# Nanobody replacements against a colicin D immunity domain protein

The target is the colicin D immunity protein domain-containing protein from Denitrovibrio, possibly a single domain of it.

Target sequence: MDVFDKMLKEAIRAARDEDLPDSVLEQIKYIYDNKTKFTDISLIDELVERLEDYEPFADVGCGNESYSTADVKRAVENILSR

Starting nanobody (VHH), numbered sequentially along the chain: QVQLQESGGGLVQPGGSLRLSCAASGSISSNDFMGWYRQAPGKQREPVAISLTKDLADYAEPVKGRFTISRDNAQNKVYLQMNSLKPEDTAVYYCWLYQMELSKTSWGQGTQVTVSS

This is the structural model for those sequences.
């Protein structure tokens, strides 16, 4: 499974289960559909990491191992700005 | 307005197989997501299998290796092949559609799957 496939899988899970905003999901789908334009794989890896640990509500106090909606949005913005 | 029609549920013995089918009426984009959820008595509805692309699917851990989702975009259908069925798979199975451009979720009426010795 390539990193873009993993990105899409985790984004759908986040939207389905964790209230990831539809606008963010639409941007991630755009990246997926145009993946030949987004050649900096390290930025895609970063987005995947943040999606895997995305929690929209307060963390459980076990350190800052989760990412907020703002953290995911910033990772998406970094991909789109290049 | 899209409507979803499930079929293929029934009673089966442990270790048996069933194939669920869901037909969508109306206009469906290849960018829309389709899949299956299930709800056992007294539990919350949970995802089972989601078709992400024609070649990529996401499965819940309890069903990995036993269930296979497939999608026929030409006929607007999604299928769930369920093998090696276990009593814990007993639930009402719902077809699910998410139309991302419309931000709209649609559900089927559900089909009962009962796995009993």
């Amino acid at each position: 499974m390539d990193v873009f496939d993993k990105m899409l899988k985790e984004a759908i899970r986040a939207a389905r289960d964790e209230d990831l905003p539809d606008s963010v999901l639409e941007q991630i789908k755009y990246i997926y559909d145009n993946k030949t334009k987004f050649t900096d794989i390290s930025l895609i890896d970063e987005l995947v990491e943040r999606l895997e640990d995305y929690e929209p509500f307060a963390d459980v106090g076990c350190g800052n191992e989760s990412y907020s909606t703002a953290d995911v949005k910033r990772a998406v913005e970094n991909i789109l700005s290049r | 307005q899209v409507q979803l029609q499930e079929s293929g549920g029934g009673l089966v013995q442990p270790g048996g197989s069933l194939r669920l089918s869901c037909a969508a009426s109306g206009s469906i984009s290849s960018n829309d997501f389709m899949g299956w959820y299930r709800q056992a008595p007294g539990k919350q509805r949970e995802p089972v299998a989601i078709s992400l692309t024609k070649d990529l699917a996401d499965y819940a851990e309890p069903v990995k290796g036993r269930f296979t989702i497939s999608r026929d975009n030409a006929q607007n259908k999604v299928y769930l092949q369920m093998n090696s069925l276990k009593p814990e798979d007993t639930a009402v199975y719902y077809c699910w559609l998410y139309q991302m451009e419309l931000s709209k979720t649609s559900w089927g009426q559900g089909t009962q799957v009962t796995v009993s010795s």

All structures and effects on binding described here are computed, not measured.

## L52N/T53I/D58H/M100V

The replacements L52N/T53I/D58H in the binder's CDR2, together with M100V in CDR3, are predicted to be deleterious. Neither this design nor the starting nanobody can be placed reliably on the target, so contacts cannot explain the difference. The starting sequence remains the working design.

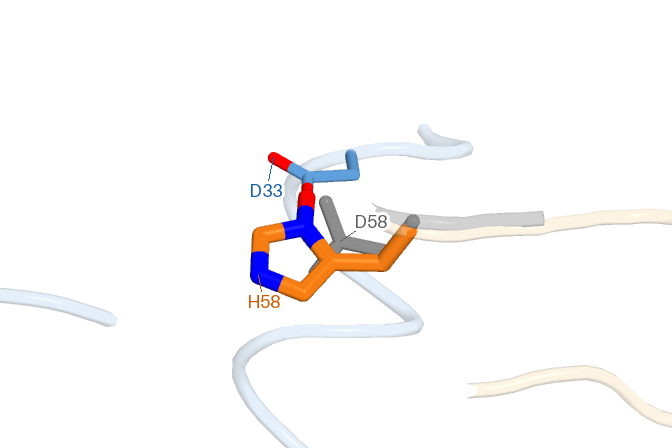
D58H near target D33, with the old binder laid onto the new pose, the old side chain in gray, the new one in orange and the target residue in blue. These views use one predicted model apiece and draw its polar contacts as dashes; the discussion ignores those that don't recur across predictions.

## E101G/S103G

With E101G/S103G in CDR3, the modelled interaction gets much stronger. The nanobody now adopts a well-defined pose, in which the G101 backbone hydrogen-bonds to target D22 and E26, and G103 grazes D22. Removing a glutamate probably relieves repulsion from these acidic residues, and glycine may let the backbone approach them, although the two replacements are not tested separately. Both enter the working design.

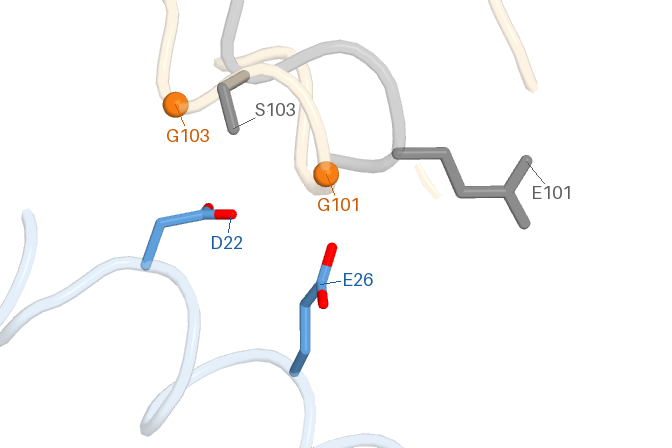
E101G/S103G with target D22 and E26.

## L102R/G103N

The CDR3 design L102R/G103N is expected to be a weaker binder than the working design. R102 only brushes target D22, as the leucine does, while N103 lies against D22 and forms a backbone hydrogen bond to it. Elsewhere, binder P47 loses its contact with target R16. The local gain may come at the cost of a shifted fit, and neither replacement is kept.

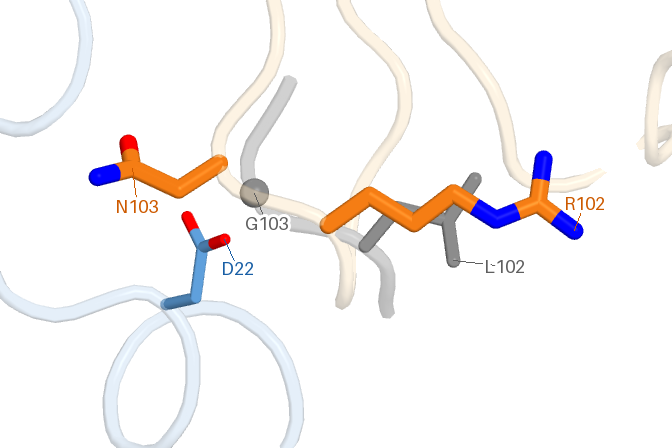
L102R/G103N with target D22.

## Q99K/M100L/G101A/G103S

Changing CDR3 by Q99K/M100L/G101A/G103S weakens the modelled interaction. L100 covers target L25, E26 and K29 just as methionine does, K99 makes no persistent contact, and S103 gains a hydrogen bond to target D22. A101, however, lacks the glycine's backbone hydrogen bonds to D22 and E26. Binder Y37 and W96 also disengage from target R16, and binder Y98 from target L25. The alanine is a plausible cause but is not isolated, and the combination is set aside.

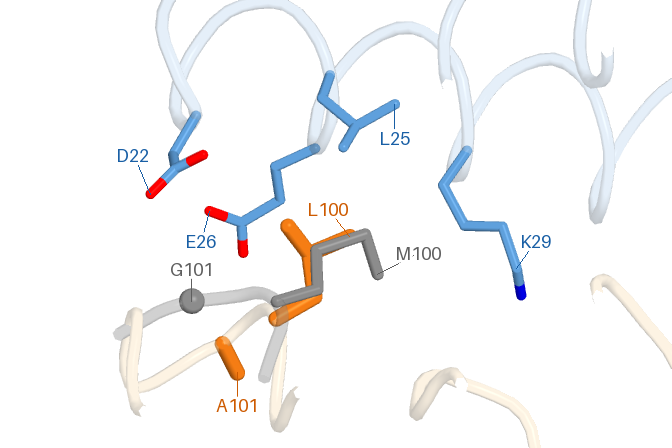
M100L and G101A with target D22, L25, E26 and K29.

## Y98W/G101Q

Y98W/G101Q, also in CDR3, is predicted to be deleterious. W98 rests against target A15 and L25 but gives up the tyrosine's hydrogen bond to target D22. Q101 retains only a marginal contact with target E26 in place of the glycine's backbone hydrogen bonds, and binder Y37 and W96 again lose their hold on target R16. Nonpolar contact apparently does not make up for the lost polar interactions. The working design is unchanged.

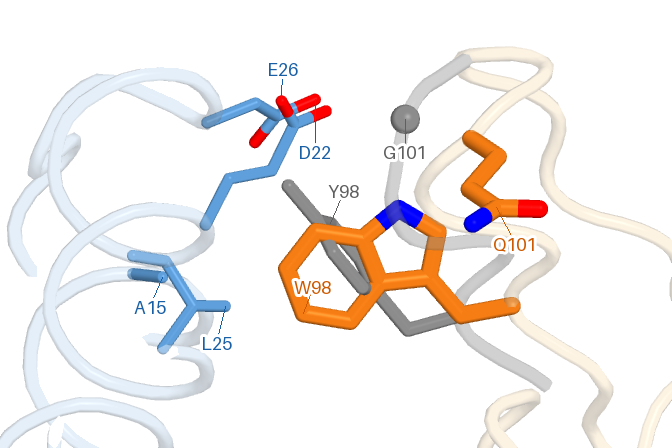
Y98W/G101Q with target A15, D22, L25 and E26.

## D58H

The single CDR2 replacement D58H is expected to give a much weaker binder. In the working design, D58 lies against target K9 and forms a salt bridge with it. With histidine, which cannot supply the negative charge, the nanobody no longer has a reliable pose. This suggests that the charge pair anchors the interface, and D58 is retained.

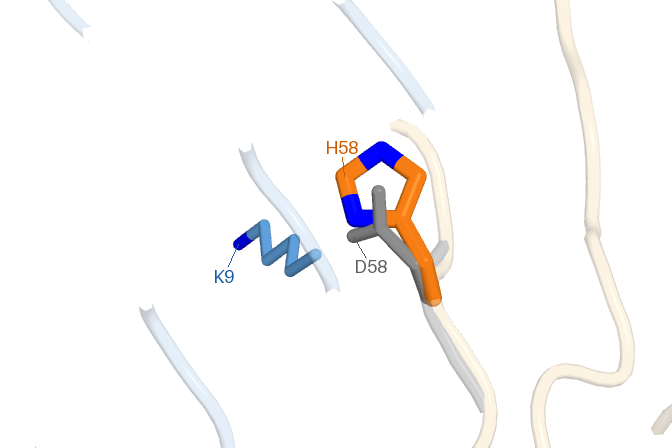
D58H beside target K9, with the variant laid onto the earlier design's pose.

## L56F

With L56F in CDR2, the modelled interaction gets much weaker. L56 sits against target D5, whereas the phenylalanine design cannot be positioned with confidence. A larger, rigid aromatic ring may not fit the space that leucine occupies beside this target helix. The working design keeps L56.

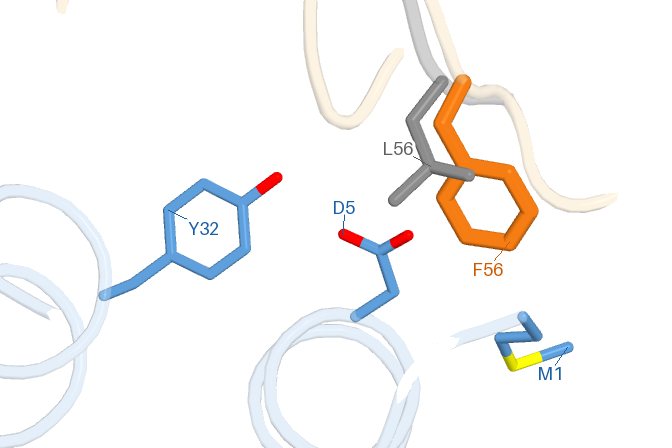
L56F with target M1, D5 and Y32.

## F33A/L56V/Q99I/G103L

F33A/L56V/Q99I/G103L, spanning all three CDRs, is predicted to be strongly deleterious. Before the change, binder F33 contacts target I12 and K29, binder L56 meets target D5, and binder Q99 and G103 graze target D22. Afterward, no dependable pose remains. Removing the F33 ring would sacrifice hydrophobic contact, but any of the replacements could contribute, and none is carried forward.

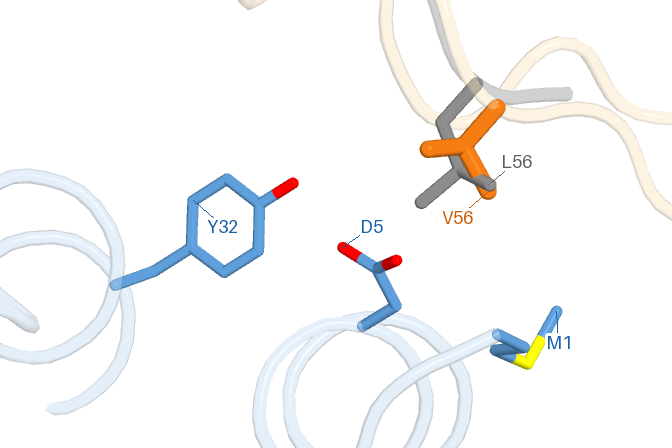
L56V with target M1, D5 and Y32.

## G101P

The CDR3 design G101P is expected to be a weaker binder. Proline rests on target E26, but the glycine's backbone hydrogen bonds to target D22 and E26 disappear, as does the contact between binder W96 and target R16. Proline has no amide hydrogen to donate and restricts the backbone. Since the designs with alanine or glutamine here lose the same bonds, the common problem may be having any side chain at all. G101 stays.

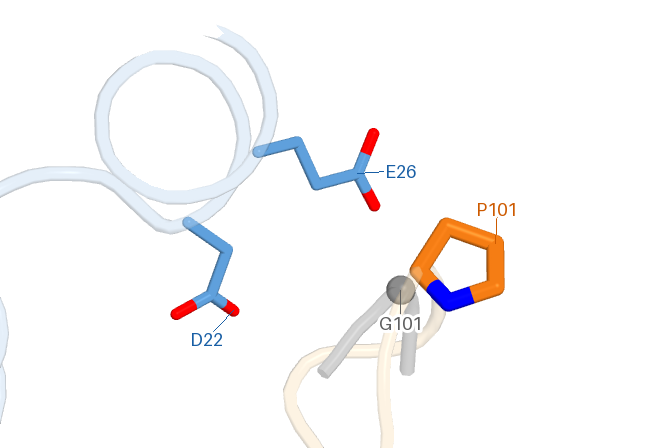
G101P with target D22 and E26.

## M100L

On its own, the CDR3 replacement M100L is predicted to be beneficial. Leucine contacts the same target residues as methionine, namely L25, E26 and K29, so a change of partners does not explain the gain. Its less flexible, branched side chain may fit better against L25 and the aliphatic portions of the charged residues. L100 joins the working design.

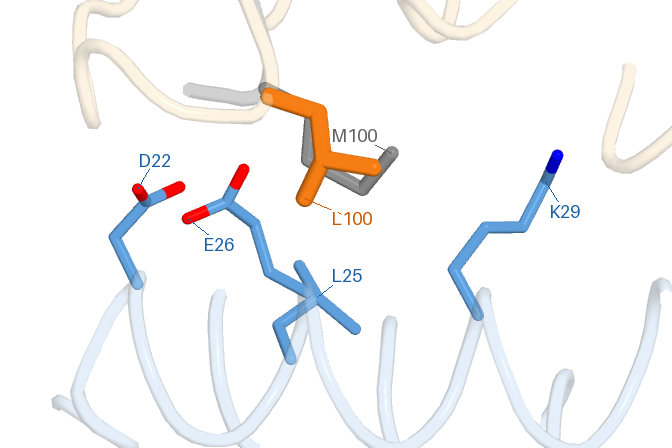
M100L with target D22, L25, E26 and K29.

## L56I/G101R/L102R/G103L

Combining L56I in CDR2 with G101R/L102R/G103L in CDR3 makes the modelled interaction much weaker. The working design has L56 against target D5 and the G101 backbone bonded to target D22, whereas this design has no trustworthy placement. Arginines might seem suited to the acidic surface around D22, but bulk in place of both glycines probably obstructs the loop's approach. The effect of L56I cannot be separated, and the set is discarded.

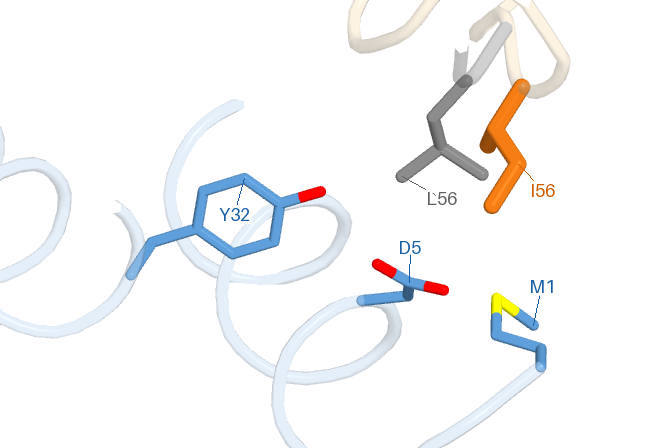
L56I with target M1, D5 and Y32.

## S30D/L52I/K54P/T105L

The design S30D/L52I/K54P/T105L, which alters all three CDRs, is expected to be a stronger binder. In CDR3, L105 lies against target R16, where threonine makes no lasting contact. In CDR2, I52 meets target L8 and K9 instead of the leucine's K9 and I12. Binder positions 30 and 54 have no stable target contact before or after.

Elsewhere, binder F33 reaches target L8, binder I50 reaches target I12, and binder Y37 gains a hydrogen bond to target D17, while binder P47 leaves R16. Broader hydrophobic contact along this helix may account for the gain, though no single replacement can be credited. All four pass into the working design.

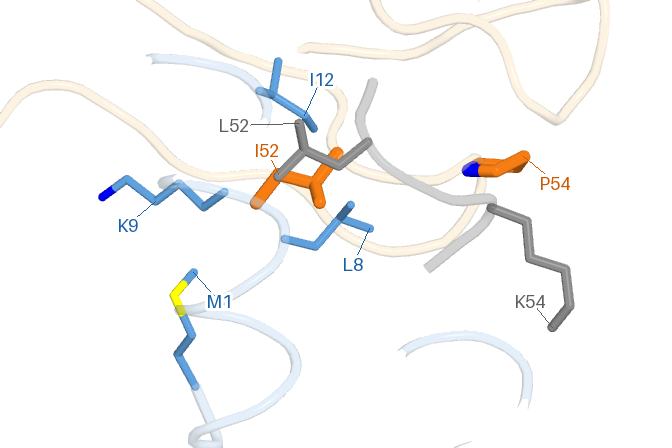
L52I and K54P with target M1, L8, K9 and I12.

## I52L

The CDR2 reversion I52L is predicted to be neutral. Leucine keeps the contact with target K9 and loses the one with target L8, at no evident cost. Isoleucine alone is therefore unlikely to explain the preceding gain, and either aliphatic residue appears acceptable. The working design retains I52.

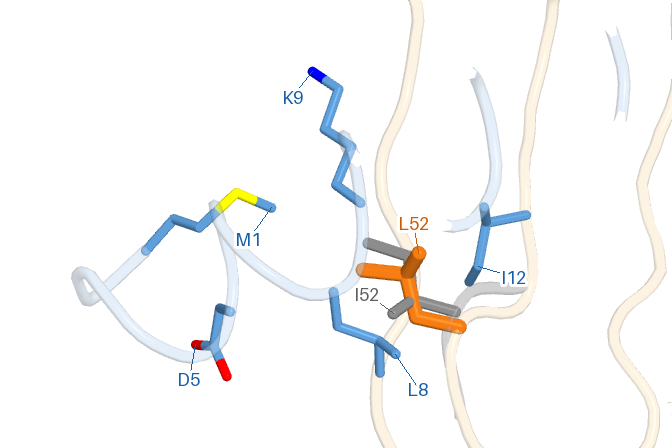
I52L with target M1, D5, L8, K9 and I12.

## D58S/L102I

With D58S/L102I, in CDR2 and CDR3 respectively, the modelled interaction gets much weaker. In the working design, D58 touches target M1 and forms the salt bridge to target K9, while L102 only skims target D22. The new design has no well-defined pose. Loss of the negative charge is the likelier cause, given the similar result for D58H alone, and neither replacement is adopted.

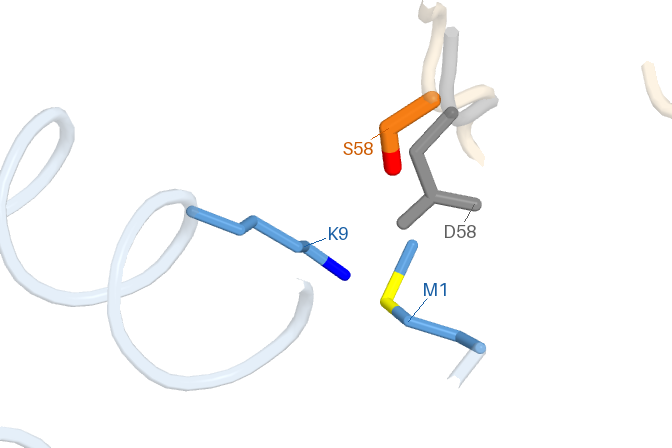
D58S near target M1 and K9, with the variant laid onto the earlier design's pose.

## G101Y

G101Y in CDR3 is predicted to be strongly deleterious. Tyrosine lies against target E26, but the backbone hydrogen bond to target D22 is lost. As with proline, contact with E26 seems a poor substitute for the close backbone approach that glycine allows. The working design keeps G101.

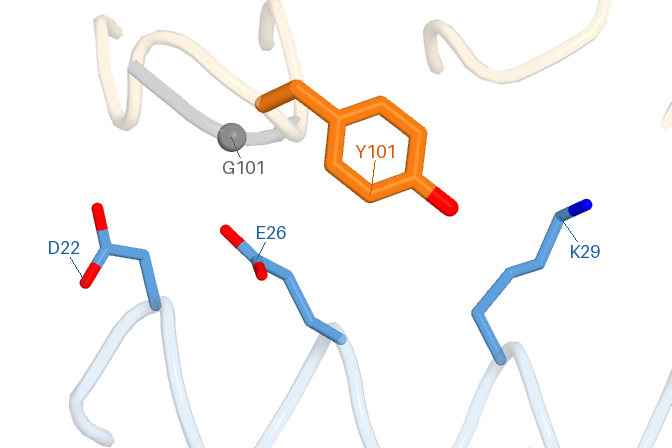
G101Y with target D22, E26 and K29.

## Q99H

The CDR3 replacement Q99H leaves the modelled interaction essentially unchanged. Histidine, like glutamine, makes only glancing contact with target D22, consistent with a position at the margin of the interface. It is not carried forward.

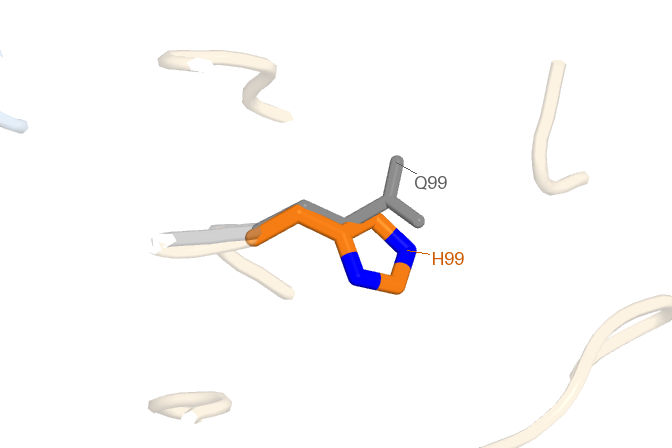
Q99H, with no target residue close enough to be drawn.

## Q99K

At the same position, Q99K is expected to give a stronger binder. Lysine still only grazes target D22 and forms no salt bridge, while binder W96 gains a contact with target I12. Longer-range attraction to the acidic surface around D22 could explain why lysine helps where the largely uncharged histidine does not, but the local contacts do not establish this.

K99 enters the working design. Because Q99K and M100L are each favorable when introduced singly, the earlier result for Q99K/M100L/G101A/G103S probably reflects the loss of one or both glycines.

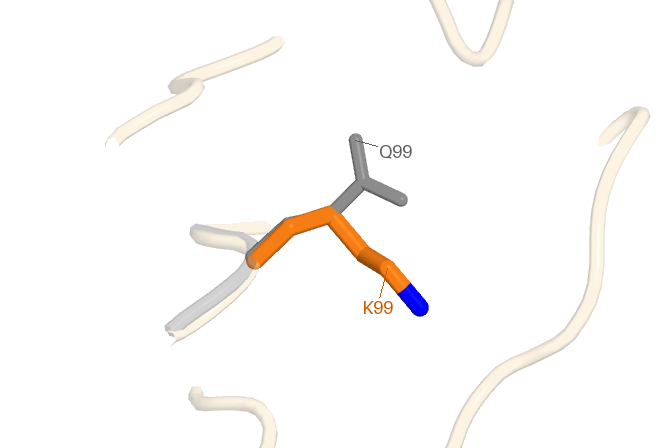
Q99K, with no target residue near enough to be shown.

## N31R/G101R/G103F/L105G

N31R in CDR1, combined with G101R/G103F/L105G in CDR3, is predicted to be strongly deleterious. Each replaced residue has a partner in the working design: N31 hydrogen-bonds to target K29, the G101 and G103 backbones bond to target D22, and L105 rests on target R16. The new design cannot be placed reliably. Charge repulsion at K29, crowding at D22 and lost contact at R16 are all plausible contributors, and the set is not kept.

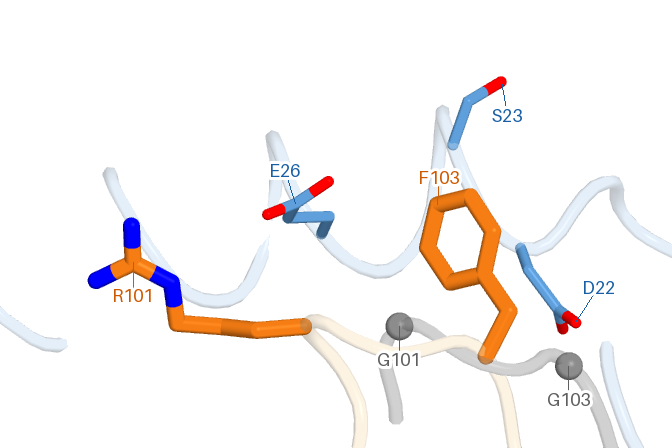
G101R and G103F with target D22, S23 and E26.

## Final design

The best design overall is the working design obtained with Q99K. It carries S30D/L52I/K54P/Q99K/M100L/E101G/S103G/T105L, has a confidently predicted interface, and is expected to be a much stronger binder than the starting nanobody.

Final sequence: QVQLQESGGGLVQPGGSLRLSCAASGSISDNDFMGWYRQAPGKQREPVAISITPDLADYAEPVKGRFTISRDNAQNKVYLQMNSLKPEDTAVYYCWLYKLGLGKLSWGQGTQVTVSS

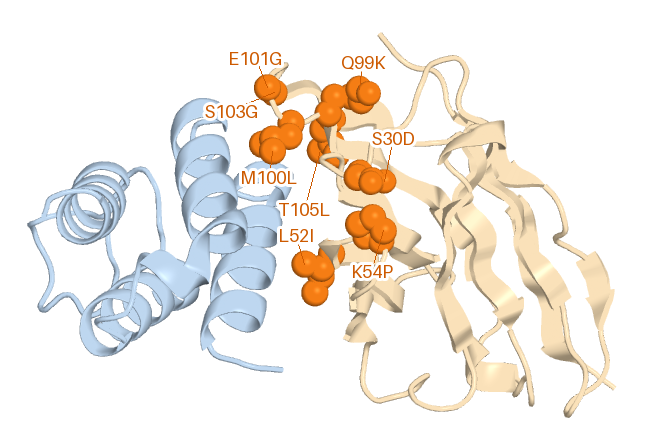
The whole final complex, with the target in pale blue, the binder in pale orange and the side chains that differ from the start as orange spheres.

## What the predictions favor against this target

At the acidic patch formed by target D22 and E26, the predictions favor a CDR3 that presents its backbone. Binder G101 and G103 hydrogen-bond to D22 in this way, alongside a hydrogen bond from binder Y98. Every design that replaces G101 fares worse, while the case for G103 rests only on combined replacements. Lysine is favored at the peripheral binder position 99, but designs with arginine at 101 or 102 are not.

Across the target's helices, the predictions favor aliphatic and aromatic side chains. Binder F33, I50, I52, W96 and Y98 together cover target L8, I12, A15 and L25, and leucine is preferred to methionine at binder position 100, against target L25, E26 and K29. Binder W96 and L105 contact target R16, while the framework residue Y37 hydrogen-bonds to target R16 and D17. Binder N31 bonds to target K29, and binder T53 meets target Y32. Most of these roles are read from the modelled complex and are not tested singly.

Near the target's N-terminus, the predictions favor aspartate at binder position 58, paired with target K9, and leucine at binder position 56, against target D5. The changes to avoid are removing that negative charge, enlarging L56 to phenylalanine, and adding a side chain at binder position 101.